# Editing a minibinder against ribosomal protein uL24

Target, large ribosomal subunit protein uL24 from Moorella thermoacetica: MATPRVHVKKGDTVMVITGKDAGKKGKVLSVEPARGRVVVEGVNIVKRHTRPTQKMPQGGIIEKEAPVASSNVMLFCNKCNRPTRIGRQILADGTKTRVCKKCGEVID

Starting design, a 68-residue minibinder: GEEEFEVDEETIEDAITYAIEEGGEEDVIEIAATFYRMNPEAVEKVAKKFGFTEEQIRRIIALAEAES

Computed backbone of the complex, before any changes:
């Protein structure tokens, strides 16, 4: 039985389709294939308090994207201007590529 | 321009199909609830088309209300 994988890659444009960030569009910053999680620019922002340093004696608050489940995002097809399902196509040289299932545009 | 997409039946159908293929029943419920808050009439039509049970529909509505 195959291990689940993340169907989006770093650099893909995706849209959040569930949760309070639903409707946000952003680029995938990183993926965690073993956990099925992704980090998307501008999505699931969390705050951390930083310790004071010599250059910043009062410390500060850092906002950073936290991982979300890959099922919470869908690939966004810029040609269709909507979230879309990923299809797969085998090229003439035998390599597999991802395509927009709606319009057939190559994503890779 | 805002980064928005229109929430219509076709988009909702694709999103639910995606959740069924890639996730599971809980993901389907969560995704449907998100769209229910945006366009409840379209979600209801898609739910009938996909044969959702009344229990599944109640869970969708309850989750959509909880996230309000």
């Amino acid at each position: 039985m195959a291990t689940p994988r993340v169907h989006v890659k770093k650099g893909d444009t995706v849209m959040v389709i569930t949760g309070k960030d639903a409707g946000k569009k952003g680029k995938v910053l990183s993926v965690e294939p073993a956990r099925g999680r992704v980090v998307v620019e501008g999505v699931n922002i969390v705050k951390r308090h930083t310790r004071p340093t010599q250059k910043m004696p009062q410390g500060g608050i850092i906002e950073k994207e936290a991982p979300v489940a890959s099922s919470n995002v869908m690939l966004f097809c810029n040609k269709c201007n909507r979230p879309t399902r990923i299809g797969r196509q085998i090229l003439a040289d035998g390599t597999k590529t991802r395509v927009c299932k709606k319009c057939g545009e190559v994503i890779d | 321009g805002e980064e928005e997409f229109e929430v219509d039946e076709e988009t909702i159908e694709d999103a639910i199909t995606y959740a069924i293929e890639e996730g599971g029943e809980e993901d389907v419920i969560e995704i449907a609830a998100t769209f229910y808050r945006m366009n409840p009439e379209a979600v209801e039509k898609v739910a009938k088309k996909f044969g959702f049970t009344e229990e599944q529909i109640r869970r969708i509505i309850a989750l959509a209300e909880a996230e309000s």

The site on the target mixes nonpolar side chains (M15, I17, M74, P83) with polar ones (H7, T18, S70, S71, N81) and positively charged ones (R5, R82, R85, K102). Most sit on strands and loops, while S70 and S71 are helical.

All structures and outcomes here come from computation, and none from experiment. Each candidate is made from the best design so far, called the template, and compared with it. The starting design is the first template, and it has no reliable placement on the target. Edits always refer to binder residues.

## Helices 1 and 2 facing the target

Candidate 1 carries T11D in helix 1 and is predicted to bind about as well as the template. Aspartate adds a negative charge that could in principle pair with a basic target residue, but the binder's placement stays uncertain. The edit is not kept.

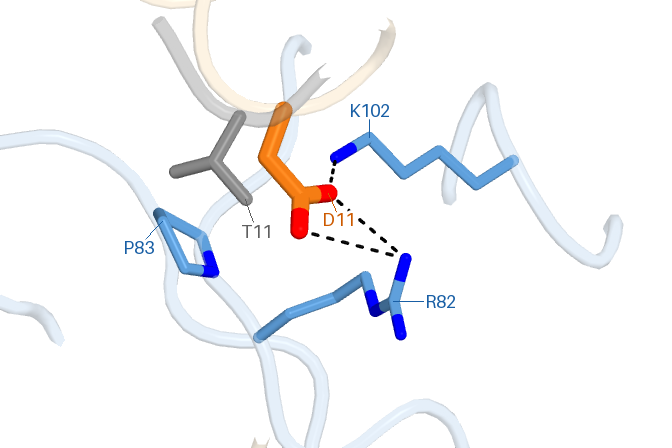
T11D with target R82, P83 and K102, showing the old side chain in gray, the new one in orange and target residues in blue. Here and below, any dashes link polar atoms that lie close in one sampled model; the text goes by what most predictions agree on, which may be fewer bonds.

Candidate 2 makes E22S at the end of helix 1, and the edit is predicted to be harmless but no help. A long acidic side chain becomes a short neutral one. Neither version settles on the target, so there are no contacts to compare, and the template keeps E22.

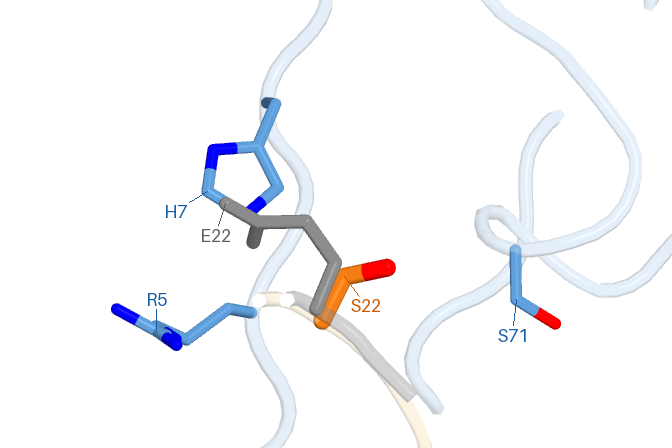
E22S, drawn with target R5, H7 and S71.

Candidate 3, I31Y in helix 2, is expected to be neither a stronger nor a weaker binder. It does take a defined position, with the tyrosine lying against target I17, T18 and M74 and hydrogen bonding to the backbone of target S71. Plausible contacts alone evidently need not improve a prediction, and the template is unchanged.

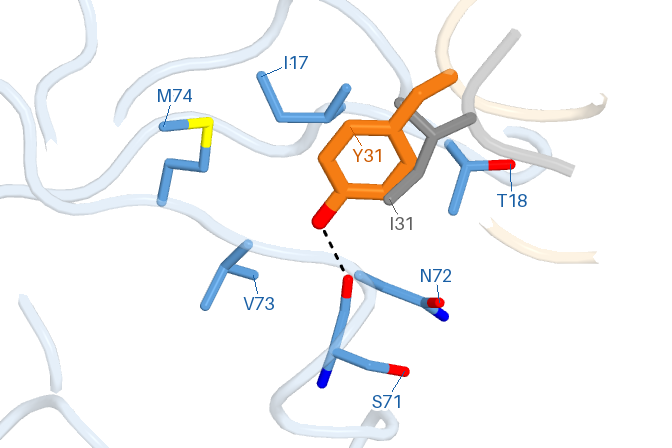
I31Y among target I17, T18, S71 and M74.

Candidate 4 carries T11I and is a slightly better predicted binder. The previously unplaced binder now has a defined position, with I11 resting against target R82. Arginine has a hydrocarbon stem beneath its charged tip, and nonpolar packing there may explain why isoleucine helps where aspartate does not. This becomes the template.

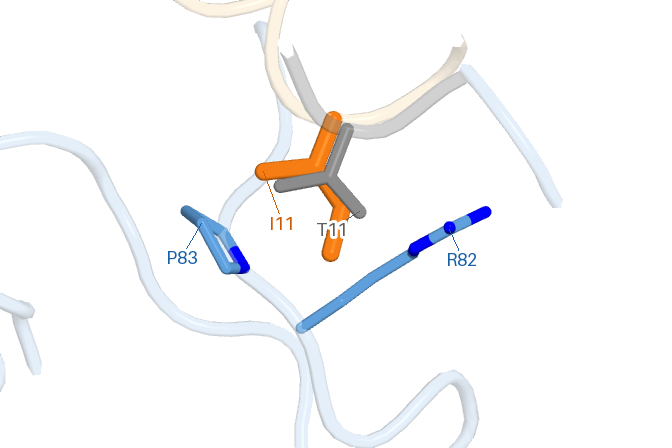
T11I beside target R82 and P83.

## The N-terminal loop

In candidate 5, E2P is predicted to be slightly helpful. Neither the glutamate nor the proline keeps a steady hold on the target, so contacts do not explain the gain. Proline restricts the backbone and might steady this loop, though that is conjecture. P2 is carried forward.

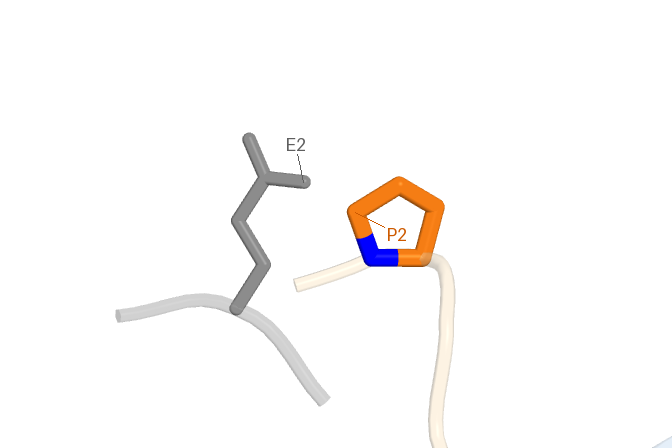
E2P, with the old binder laid onto the new pose and no target residue near enough to draw.

## Packing and polar contacts along the helices

Candidate 6 combines A15W and Y18W in helix 1 with E30N in helix 2, and is a far poorer predicted binder. In the template, A15 only grazes target I17 and M74. Binder Y18 lies against target I17, S71, V73 and M74 and hydrogen bonds to the backbone of S70 and V73, while the binder's E30 backbone bonds to target T18. After the edits there is no reliable placement. The bulky tryptophans may overcrowd this face, but E30N could contribute too. None is kept.

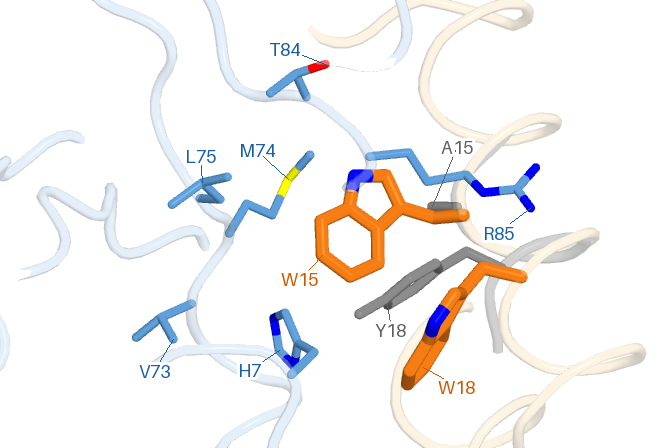
Y18W and A15W with target H7, V73, M74 and R85, the old binder laid onto the new pose.

Candidate 7 pairs E22H in helix 1 with T34L in helix 2 and is expected to be a weaker binder. Binder H22 still touches target H7 and reaches S71, but lacks the glutamate's hydrogen bond to H7. Binder T34 packs and hydrogen bonds with target T18, whereas leucine has no hydroxyl and sits against target G23. The lost polar pairings may outweigh the new hydrogen bonds formed elsewhere, to target N81 and G19. The template stands.

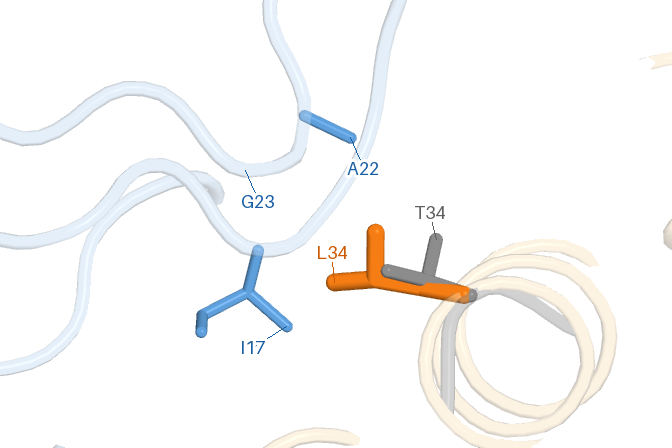
T34L near target I17, A22 and G23, with the old binder overlaid on the new pose.

In candidate 8, E10Q in helix 1 is predicted to be harmful. Binder E10 forms salt bridges with target R82 and K102, which the glutamine merely brushes. Because glutamine is nearly the same size but neutral, this single edit points to the negative charge as the useful feature. E10 stays.

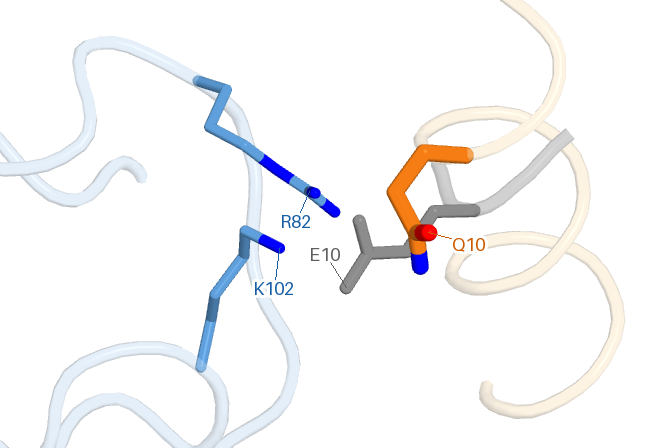
E10Q with target R82 and K102.

## The loops and helices 2 and 3

Candidate 9 brings together F5Y in the N-terminal loop and I31V and M38R in helix 2, and is a slightly better predicted binder. Tyrosine retains the phenylalanine's packing against target M15 and P83 and also reaches R82. The smaller V31 still meets target I17 and T18, and binder position 38 has no lasting contact either way. Elsewhere, the binder's E4 backbone gains a hydrogen bond to target N81, while binder F35 leaves target I17. No edit can be credited alone, and all three enter the template.

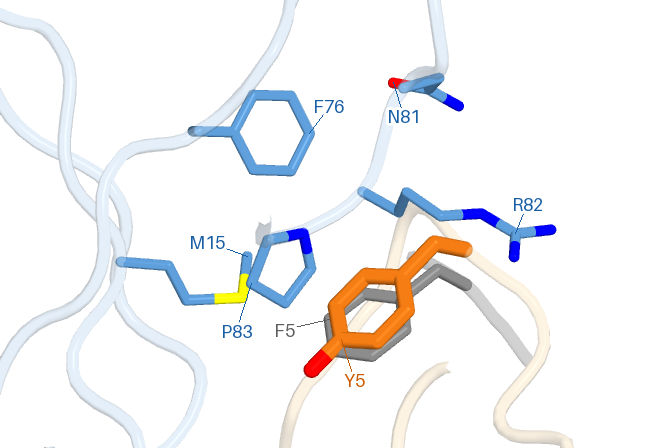
F5Y among target M15, F76, N81, R82 and P83.

Candidate 10 carries P2H and G23H, both in loops, and is a poorer predicted binder. Binder H2 loses the proline's faint contact with target G23. Binder H23 packs and hydrogen bonds with target S71, which the glycine hardly reaches, but target T18 loses its packing with binder V31 and its hydrogen bond with T34. Replacing a flexible glycine between the helices may displace helix 2, although removing the proline could also cost something. Both edits are dropped.

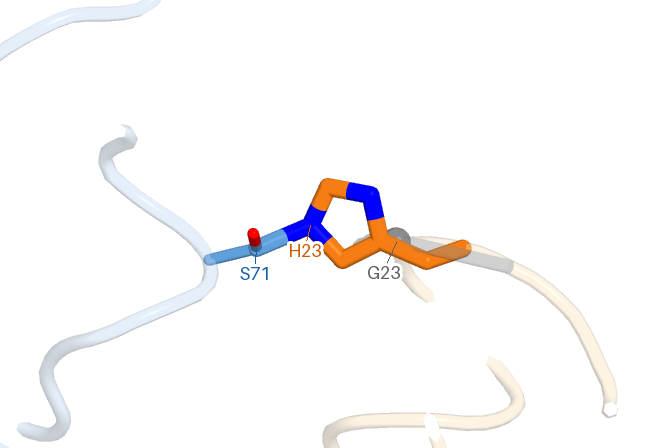
G23H next to target S71.

Candidate 11 makes K45R in helix 3, which is predicted to be harmless, with no clear gain. The charge is preserved, and neither side chain engages the target. Binder E3 picks up contacts with target M15 and K25 to no evident effect, and the template keeps K45.

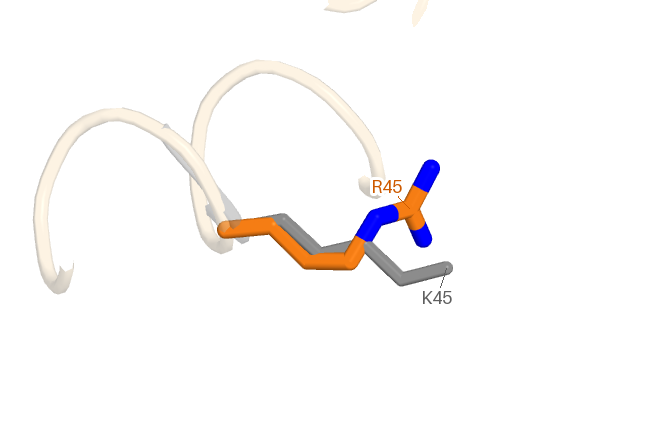
K45R, with no target residue close enough to show.

Candidate 12, with D27E and E30R in helix 2, is expected to be a weaker binder. In the template, D27 hydrogen bonds to target S71 and E30 lightly touches target T18, while the edited binder cannot be placed with confidence. Lengthening residue 27 may spoil its bond, or arginine may be unwelcome near a basic target. Neither edit is retained.

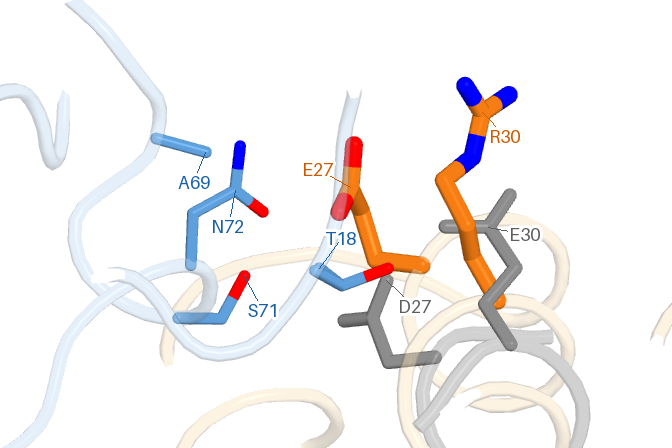
D27E and E30R with target T18, A69, S71 and N72.

## The middle of helix 1 and its surroundings

Candidate 13 joins E4Q in the N-terminal loop to Y18H in helix 1 and is a better predicted binder. Histidine preserves the tyrosine's hydrogen bonds to the backbone of target S70 and V73 and its packing with S71, V73 and M74, while trading target I17 for H7. Binder residue 4 loses its backbone hydrogen bond to target N81. The smaller ring at 18 may fit more comfortably, but its effect is not separated from that of E4Q. Both are carried forward.

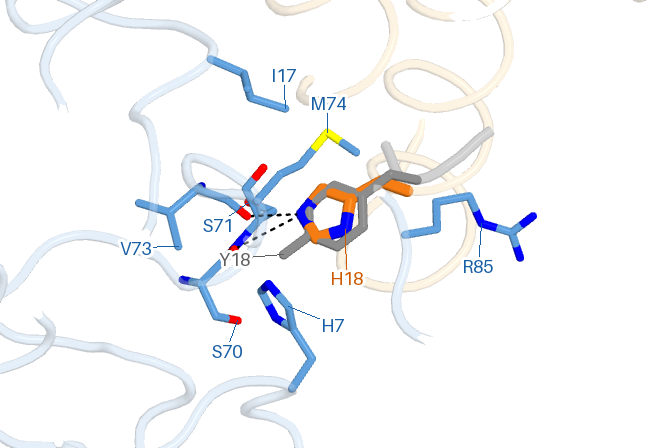
Y18H surrounded by target H7, I17, S70, S71, V73 and M74.

Candidate 14 combines T17A and H18I in helix 1 with T34D in helix 2 and is a poorer predicted binder. Binder A17 touches target R85, as the threonine does. Binder I18 meets target H7 and M74 but cannot make the histidine's hydrogen bonds. Binder D34 stays against target T18 without bonding to it, and binder D14 loses a salt bridge with target R82. This comparison alone cannot say which change matters, and the template stays as it is.

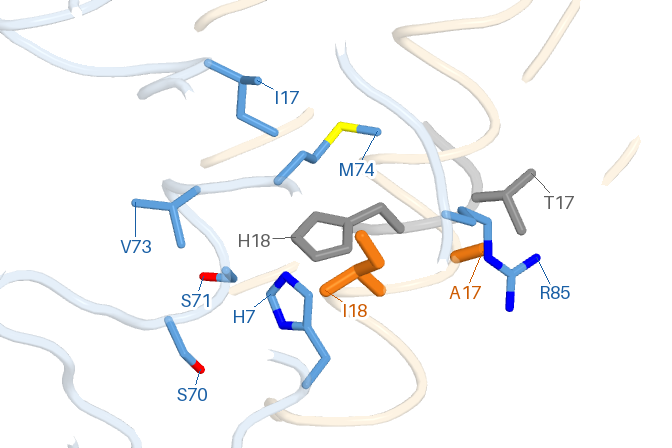
H18I and T17A with target H7, S70, V73, M74 and R85.

Candidate 15 carries H18I alone and is expected to be a stronger binder. Isoleucine gives up the hydrogen bonds to the backbone of target S70 and V73 and packs against H7, M74 and R85. Nearby, binder E22 and D27 loosen from target S71, and E22 gains contact with target R5 and V6 and a hydrogen bond to the H7 backbone. Compact nonpolar packing and this rearrangement seem to repay the lost bonds, and I18 joins the template. The loss in candidate 14 therefore appears to come from adding T17A, T34D or both.

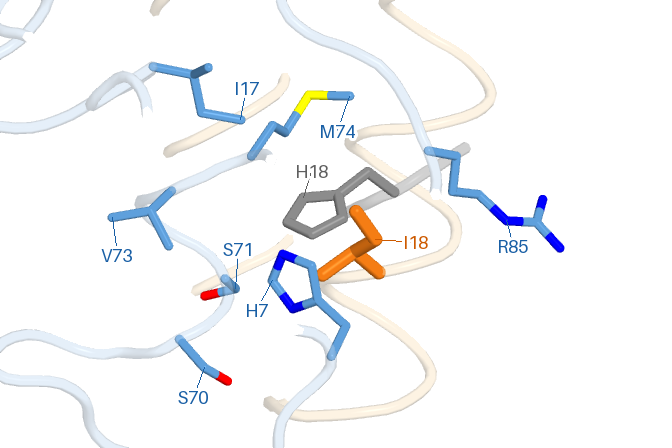
H18I with target H7, S70, S71, V73, M74 and R85.

Candidate 16, with A15Y in helix 1 and D27S in helix 2, is a far poorer predicted binder. Where alanine only skims target I17 and M74, tyrosine presses against them and hydrogen bonds to the backbone of target L75 and T84. Binder S27 bonds to target S71, which D27 scarcely touches. However, the whole binder shifts: E10 loses its salt bridges to target R82 and K102, and I18 leaves target M74. The large ring plausibly wedges helix 1 out of position, though D27S is not ruled out. Neither edit is kept.

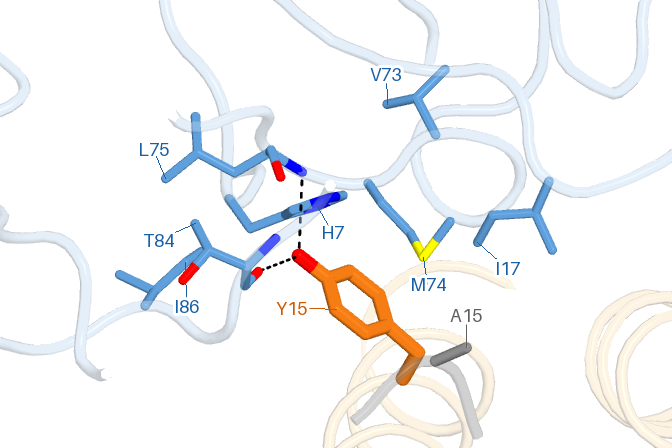
A15Y among target I17, M74, L75 and T84.

Candidate 17 makes A15N in helix 1, E30R in helix 2 and I60V in helix 4, and is expected to be a much weaker binder. In the template, A15 sits lightly by target I17 and M74, E30 packs against target T18 and bonds to it through the backbone, and I60 has no stable contact. The edited binder has no dependable position. A15N and E30R are the likelier causes because they lie at the interface, and the template is unchanged.

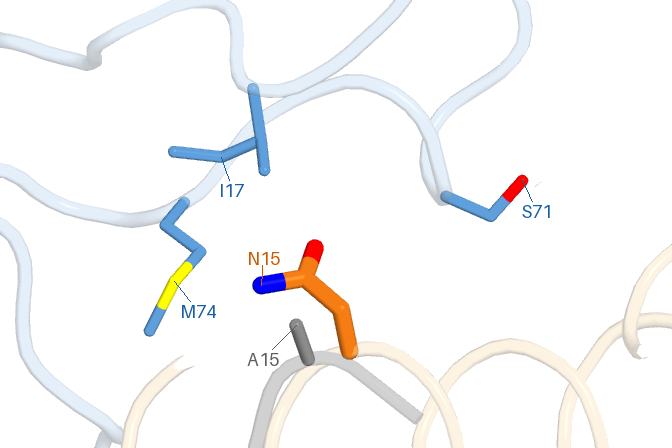
A15N with target I17, S71 and M74.

## The whole interface

The best design is candidate 15, which differs from the start by E2P, E4Q, F5Y, T11I, Y18I, I31V and M38R. It is a far better predicted binder than the starting design, and its interface is modelled with confidence.

Final sequence: GPEQYEVDEEIIEDAITIAIEEGGEEDVIEVAATFYRRNPEAVEKVAKKFGFTEEQIRRIIALAEAES

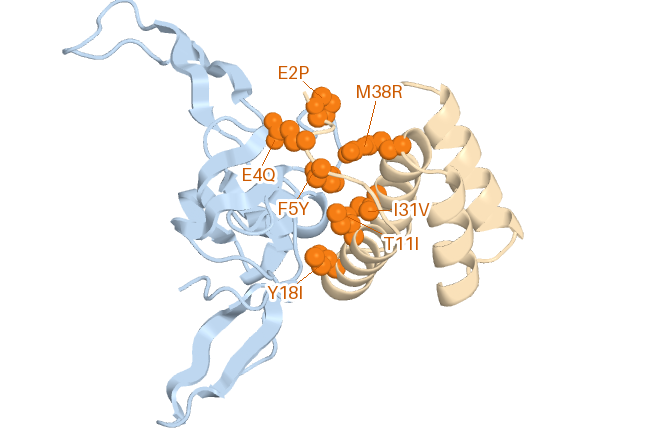
The final complex, with the target in pale blue, the binder in pale orange and side chains that differ from the start as orange spheres.

Along binder helix 1, the predictions favor a negative charge at 10 for target R82 and K102, a nonpolar side chain at 11 against R82, and a compact hydrophobic one at 18 against H7, M74 and R85. Single edits support each of these choices.

The remaining preferences rest on contacts and combined edits. They suggest glutamate at binder 22 for hydrogen bonds to target H7 and S70, and an aromatic ring at binder 5 over target M15, R82 and P83. On helix 2, they favor keeping E30 and the hydroxyl-bearing T34 against target T18.

The predictions argue against neutralizing binder E10 and, less directly, against enlarging A15 or replacing E30 or T34. Every candidate with one of those last three changes fares worse, though always alongside other edits. New local contacts appear to be a poor trade when they pull the helices away from the packing and salt bridges they already have.